User: The target is a head completion nuclease from an unclassified member of the Caudoviricetes. Its sequence is: MSEQNKNVAKGHNIKNLKPRKGGHFKQGYFDASDKYVGARPVIYRSGLELKVFNLFERSPGIKHWSSEPDFIVIKYMYGGKLRQYNVDVYAEYHNGVKEIIEIKPYAQTQQPEAHRYFGKEARYAKDVETYQRNIAKWEAAWKYANENNMRFKIITDMALKQFNI

The starting design is an 84-residue minibinder: MIKVKNLTFKELLKLVKEVVKEDKILILESKEGTFKVTKEGVELTPKDGSKPEKYKIISDDPNAIIQILASFDLKDVNLSLKDR

Modelled complex:
């Protein structure tokens, strides 16, 4: 019964929450084509993810793609602990290229600058820790990709604008 | 030129950030050719003498530059970082 998934709006939030202090991320179900290989339902967890999913659906070079692929598990050391990280997207191209992809707002790829946090030292410490953990994750993803004949890519909102998306 | 074996993502990101923030030129010589990296993009001069390839960006986004470079094998390189 394929029509039972018709309630998945193309990028619309299916659980609208009232605006929250500190912001709110757009989420919803994504109606993916047969290009998609992986677990369903497909869920986008930000407006940026939604844009990337739509891009892959439109891109004729993409043969297959997956969101939150559980078959790719990357281990990394941070804070003296071995941790696990799953990438946001996996893609296979018709030309044989395979990619693991992190989707991240451009601002979150930038090292926090202390002078921008005057009076907000706890927030600065949190943002520094988040940035350092992300760098550790991405270094491990880079290594994983090289060891598995894949490419690692970070897609940001700025990068999408650069390619008219 | 400085020879680097097993160039890591963290090392490359640091170099690219310096290119963008300080308007420098990063030269990477690899088995695939010579990469000239500026805040405007990447120019590859292939070793086989084929036509240079230009990859422009429209923003000062180090991660756009990383995405271009990630398409190439840059594990072992000779590098230099120069003022523009």

What is the site like?

Advisor: It spans target helices bearing Tyr106, Thr109, Tyr131, Ile135, Trp138, Glu139, Trp142, Asn146 and Met158, strand residues Arg151, Phe152 and Ile154, and loop residues including Gln111 and Glu113. Every structure and effect on binding here is computed, not measured.

User: Each variant builds on the best design so far, the incumbent. How would binding shift if the starting binder took on L13H?

Advisor: It would likely weaken. Histidine replaces a hydrophobic leucine in the binder's first helix with a more polar ring. Neither design docks reliably, so contacts cannot explain the difference.

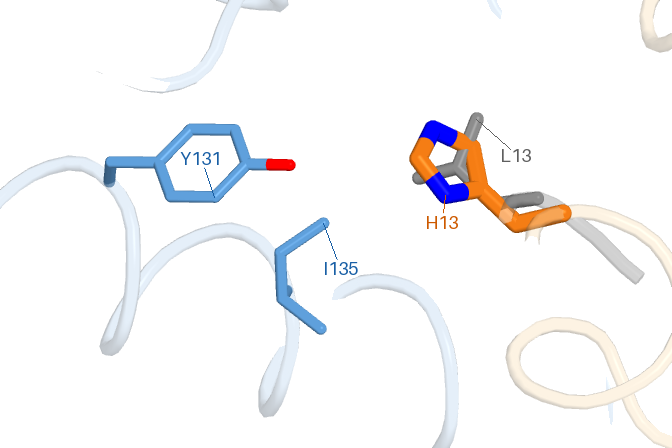
L13H with target Tyr131 and Ile135, showing the old side chain in gray, the new in orange and target residues in blue. The close-ups each come from a single predicted structure, whose polar contacts are dashed; the text goes by what most predictions agree on, which may be fewer bonds.

User: For P52I/A64S, which way does binding move, if at all?

Advisor: Upward: predicted binding improves, and this becomes the incumbent. The binder now takes a definite position. Its Ser64, in the second helix, adds a hydroxyl and grazes target Gln162, while loop residue Ile52 makes no lasting contact. That hardly explains the gain, and neither swap can be credited alone.

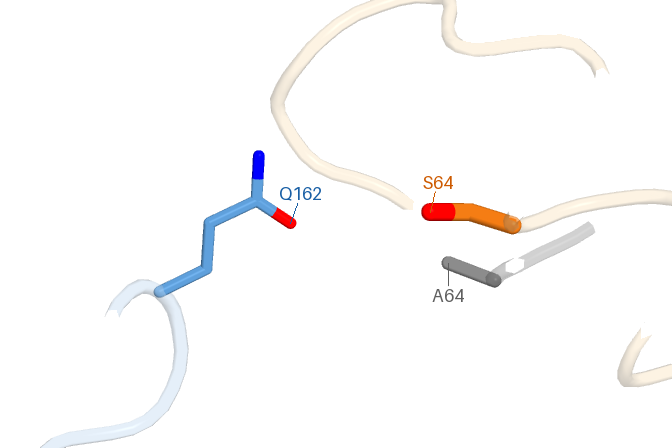
A64S with target Gln162.

User: Is the K17E variant predicted to bind more strongly?

Advisor: No, it appears comparable, so Lys17 stays. This first-helix lysine brushes target Gln111 and Tyr131, and glutamate brushes only Gln111. Elsewhere, binder Glu32 gains a salt bridge to target Arg151 and binder Asn63 a hydrogen bond to the target's Thr109 backbone, while binder Ser71 stops resting against Arg151.

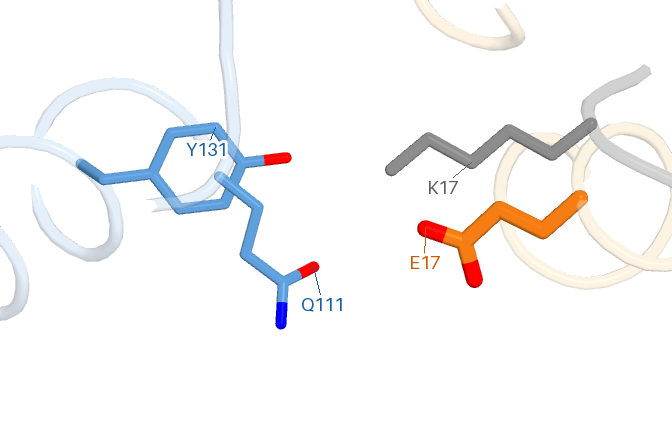
K17E with target Gln111 and Tyr131.

User: Any binding benefit from L7Q/F9M?

Advisor: None. It is a large predicted liability. The incumbent's Phe9, in the first helix, nestles against target Trp138, Glu139 and Trp142, and its loop residue Leu7 skims Trp142. The variant has no dependable placement. Losing an aromatic ring and adding polarity beside tryptophans could both contribute.

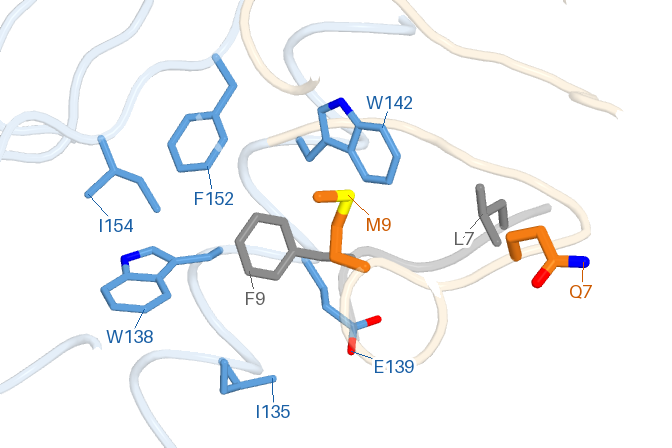
L7Q/F9M laid onto the incumbent's pose, with target Ile135, Trp138, Glu139 and Trp142.

User: Following F9W/S71E, how does the binder compare with the incumbent?

Advisor: It is predicted to bind far worse, with no settled arrangement. Tryptophan may be too bulky for Phe9's place. Binder Ser71, in the second helix, lies against target Arg151 and hydrogen-bonds through its backbone to Arg151 and Phe152. Glutamate might suit that arginine in charge yet disturb the close approach, but the swaps' effects cannot be separated.

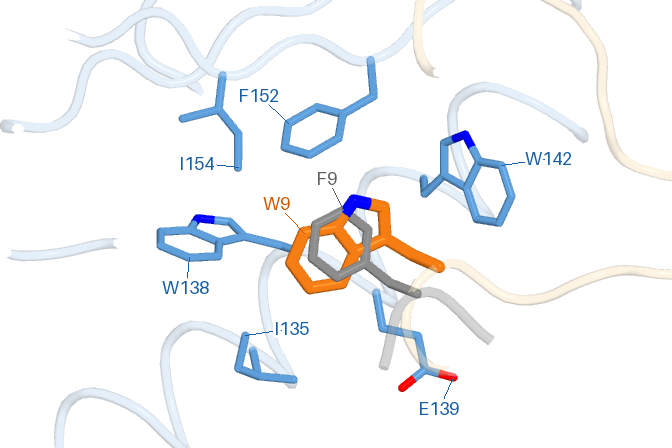
F9W with target Trp138, Glu139, Trp142 and Phe152.

User: How would binding shift with L74A?

Advisor: It would likely weaken. Binder Leu74 reaches from a loop onto target Trp142, and with alanine the docking becomes uncertain. A methyl group is probably too short to cover that broad ring.

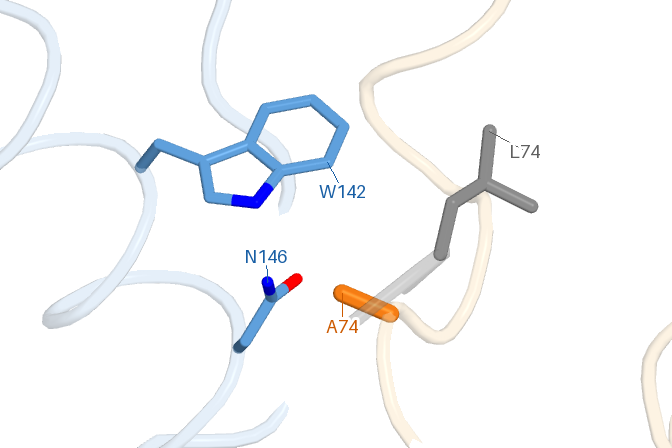
L74A with target Trp142 and Asn146.

User: For A70W, what is the direction of any change?

Advisor: Sharply downward, by prediction. Binder Ala70, in the second helix, comes close enough for its backbone to hydrogen-bond to target Trp142. The variant finds no reliable fit, suggesting too little room there for tryptophan.

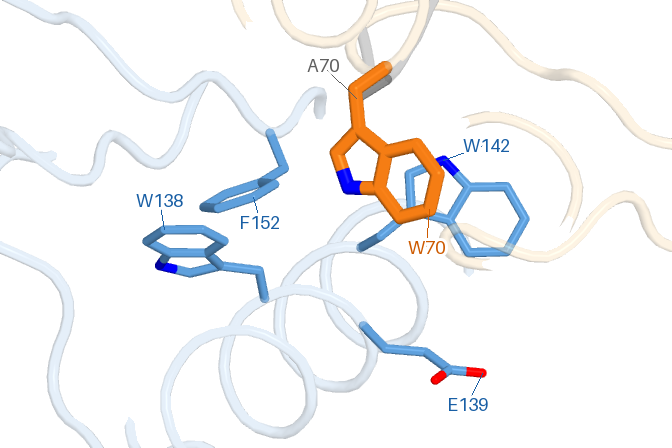
A70W with target Trp138, Glu139, Trp142 and Phe152.

User: Is L13E predicted to bind more strongly?

Advisor: No, it appears to bind more weakly. Binder Leu13 lightly touches target Tyr131 and Ile135, whereas the glutamate variant cannot be placed with confidence. A charge may be costly beside these largely nonpolar side chains, consistent with polar histidine also faring worse.

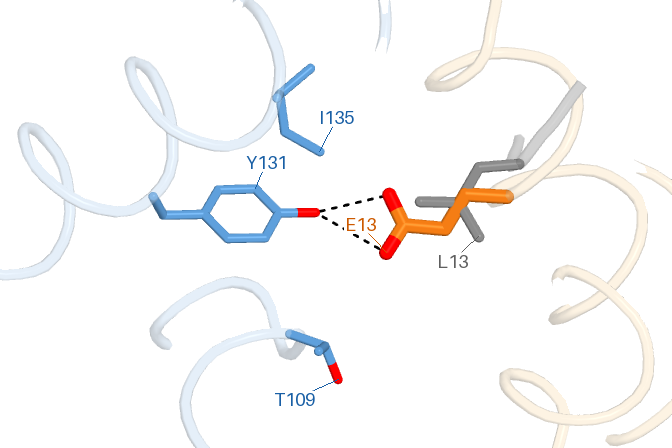
L13E with target Thr109, Tyr131 and Ile135.

User: Any benefit from L13E/A70F?

Advisor: None. The predicted loss is large, and the docking is unresolved. The swaps alter both the binder's light contact with target Tyr131 and Ile135 and its close approach to Trp142. Since L13E alone costs less, the bulky phenylalanine probably adds to the damage.

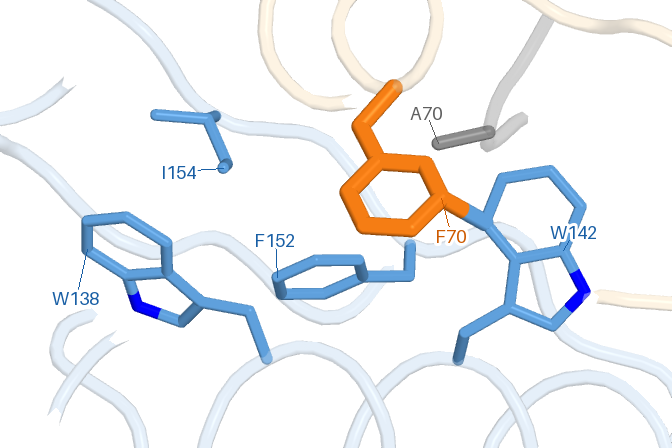
A70F with target Trp138, Trp142, Phe152 and Ile154.

User: Following F9L, how does the binder compare?

Advisor: It is expected to bind worse than the incumbent. Leucine is still hydrophobic, yet the binder loses its defined seat against target Trp138, Glu139 and Trp142. This lone swap suggests that phenylalanine's size and flat ring matter beyond simple greasiness.

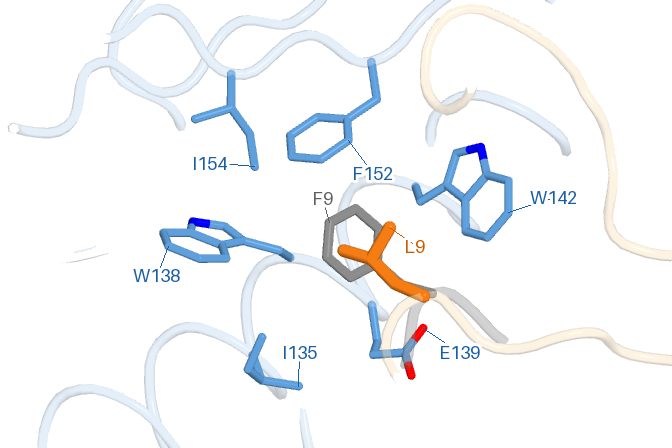
F9L with target Ile135, Trp138, Glu139 and Trp142.

User: How would binding shift if the binder took on S59Q/L74R?

Advisor: It would probably weaken. In the incumbent's loops, Ser59 hydrogen-bonds to target Gln162 and Leu74 covers target Trp142. The variant has no trustworthy orientation. Glutamine may be too long for that bond, or charged arginine a poor substitute for leucine, or both.

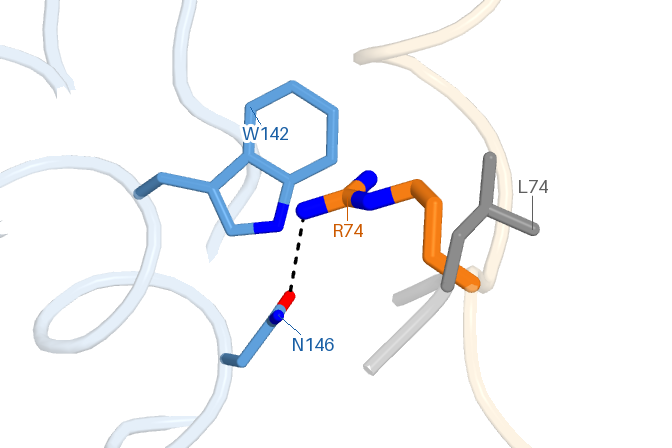
L74R with target Trp142 and Asn146.

User: For K17S/A70W, which way does binding go?

Advisor: Downward: computed binding deteriorates. Serine shortens the binder side chain that brushes target Gln111 and Tyr131, and tryptophan again probably crowds target Trp142. With no clear docking, contacts cannot say why the drop is smaller than for A70W alone.

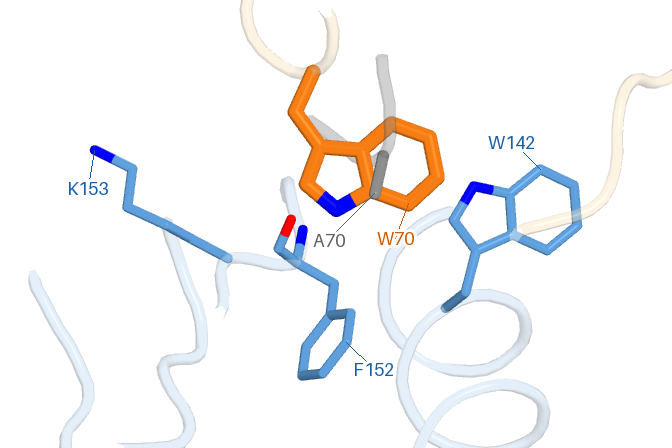
A70W with target Trp142, Phe152 and Lys153.

User: Is L7T/L12Y predicted to bind more strongly?

Advisor: No, it appears weaker. Binder Leu12, in the first helix, presses against target Trp142, with Leu7 at the fringe. The variant's position is uncertain. A larger tyrosine and a smaller, polar threonine may fit that ring less well, though either could be responsible.

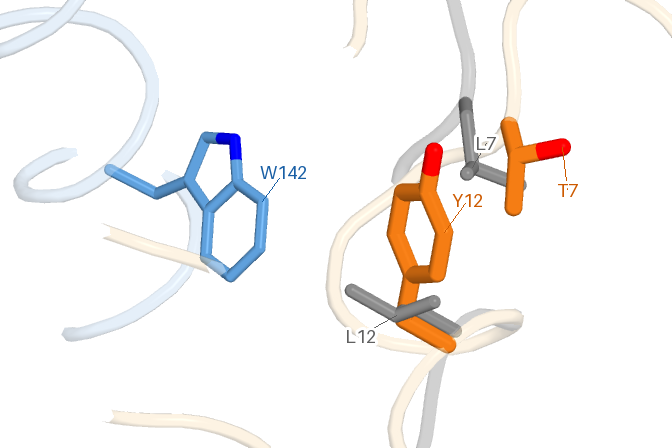
L7T/L12Y with target Trp142.

User: Any binding benefit from A70V?

Advisor: No predicted benefit and no harm, so Ala70 stays. Valine keeps the backbone hydrogen bond to target Trp142 and adds packing against Trp142 and Phe152, while binder Ser71 loses its packing on target Arg151. The position seems to tolerate modest growth, though extra contact need not mean a gain.

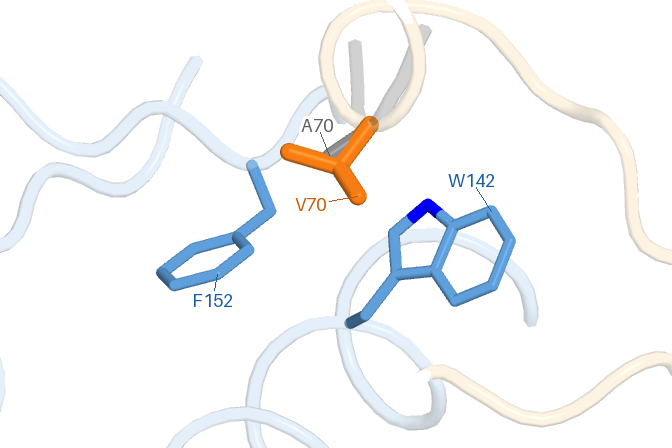
A70V with target Trp142 and Phe152.

User: Following D61K/I66L, how does the binder compare with the incumbent?

Advisor: It is predicted to bind better, and both swaps are kept. Binder loop residue Asp61 hydrogen-bonds to and rests against target Tyr106. Lysine instead forms a salt bridge with target Glu113, despite the like charge of target Arg116 nearby. Position 66, in the second helix, has no consistent target contact either way.

Elsewhere, binder Glu32 pairs with target Arg151, Ile58 meets target Met158, and Ser59 hydrogen-bonds to Tyr106, while binder Ser71 loses its bond and packing with Arg151. The charge reversal is a plausible cause, but an indirect effect of I66L remains possible.

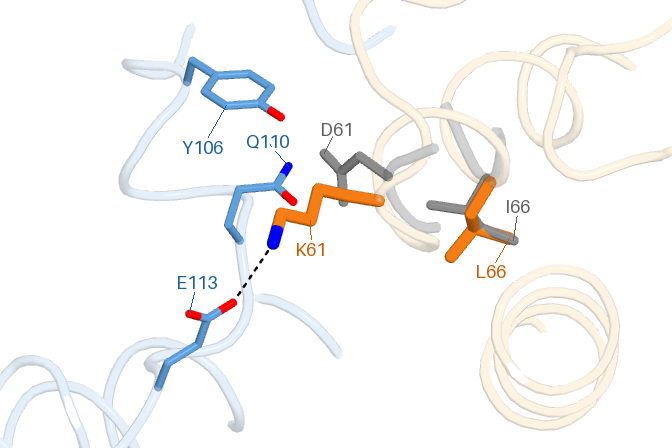
D61K/I66L, with the old binder laid onto the new pose, and target Tyr106, Gln110 and Glu113.

User: How would binding shift if this incumbent took on K17E?

Advisor: It would probably strengthen greatly, and the swap is carried forward. Binder Lys17 now hydrogen-bonds to target Gln111, which glutamate only grazes, so the local contact does not explain it. The gains lie near the start of the first helix: binder Thr8 hydrogen-bonds to target Glu139, and binder Lys10 lies against Glu139 and forms a salt bridge with it. The helix may be settling differently. The same swap is neutral before D61K/I66L, so its value appears to depend on the surrounding sequence.

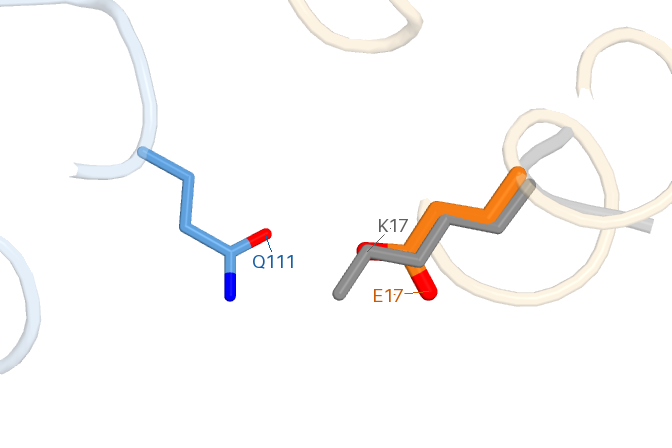
K17E with target Gln111.

User: For Q67L, what is the direction of any change?

Advisor: Upward: modelled binding improves, making this the incumbent. Binder Gln67, in the second helix, hydrogen-bonds to target Thr109 and leans on target Ile154. Leucine packs against both, suggesting that a nonpolar side chain better suits the threonine's methyl group and the isoleucine. Binder Asn63 also gains a hydrogen bond to the Thr109 backbone. In exchange, binder Ile58 loses its packing on target Ala159, Ser64 its bond to target Tyr106, and Phe72 its packing on target Arg151.

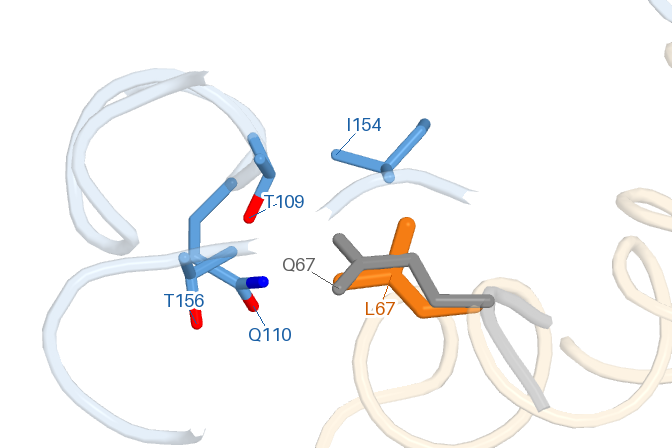
Q67L with target Thr109, Gln110, Ile154 and Thr156.

User: Is I58F predicted to bind more strongly?

Advisor: No, it appears comparable, so Ile58 stays. This binder loop residue already sits against target Tyr106 and Met158. Phenylalanine also reaches target Ala159 and Gln162, and binder Ser64 regains its bond to Tyr106. Isoleucine may already supply the useful packing.

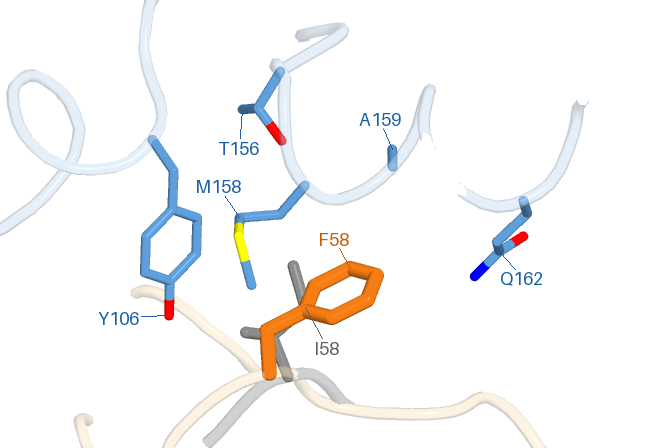
I58F with target Tyr106, Met158, Ala159 and Gln162.

User: Which design is best overall?

Advisor: The one carrying K17E/P52I/D61K/A64S/I66L/Q67L. It is predicted to bind far better than the start, with a confidently modelled interface. Its sequence is: MIKVKNLTFKELLKLVEEVVKEDKILILESKEGTFKVTKEGVELTPKDGSKIEKYKIISDKPNSILLILASFDLKDVNLSLKDR

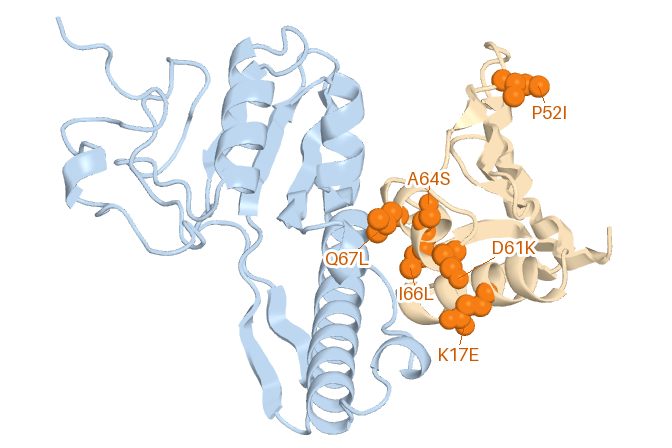
The final complex, with the target pale blue, the binder pale orange and side chains that differ from the start as orange spheres.

User: What does this target want from a binder?

Advisor: The predictions favor a closely fitted hydrophobic surface around target Trp142. That means phenylalanine at binder position 9, which also meets target Ile135, Trp138 and Glu139, leucines at 12 and 74, and alanine or valine at 70, where the backbone bonds to Trp142. They also favor leucine at 67 against target Thr109 and Ile154, and accept isoleucine or phenylalanine at 58 against target Tyr106 and Met158.

Around that core, the favored design matches charges: binder Lys10 with target Glu139, Lys61 with target Glu113, and Glu32 with target Arg151. Binder Thr8, Ser59 and Asn63 add hydrogen bonds, and Glu17 is favored once D61K/I66L is present. The predictions argue against replacing the binder's Phe9, trimming Leu74, making position 13 polar or charged, and putting a large aromatic ring at 70.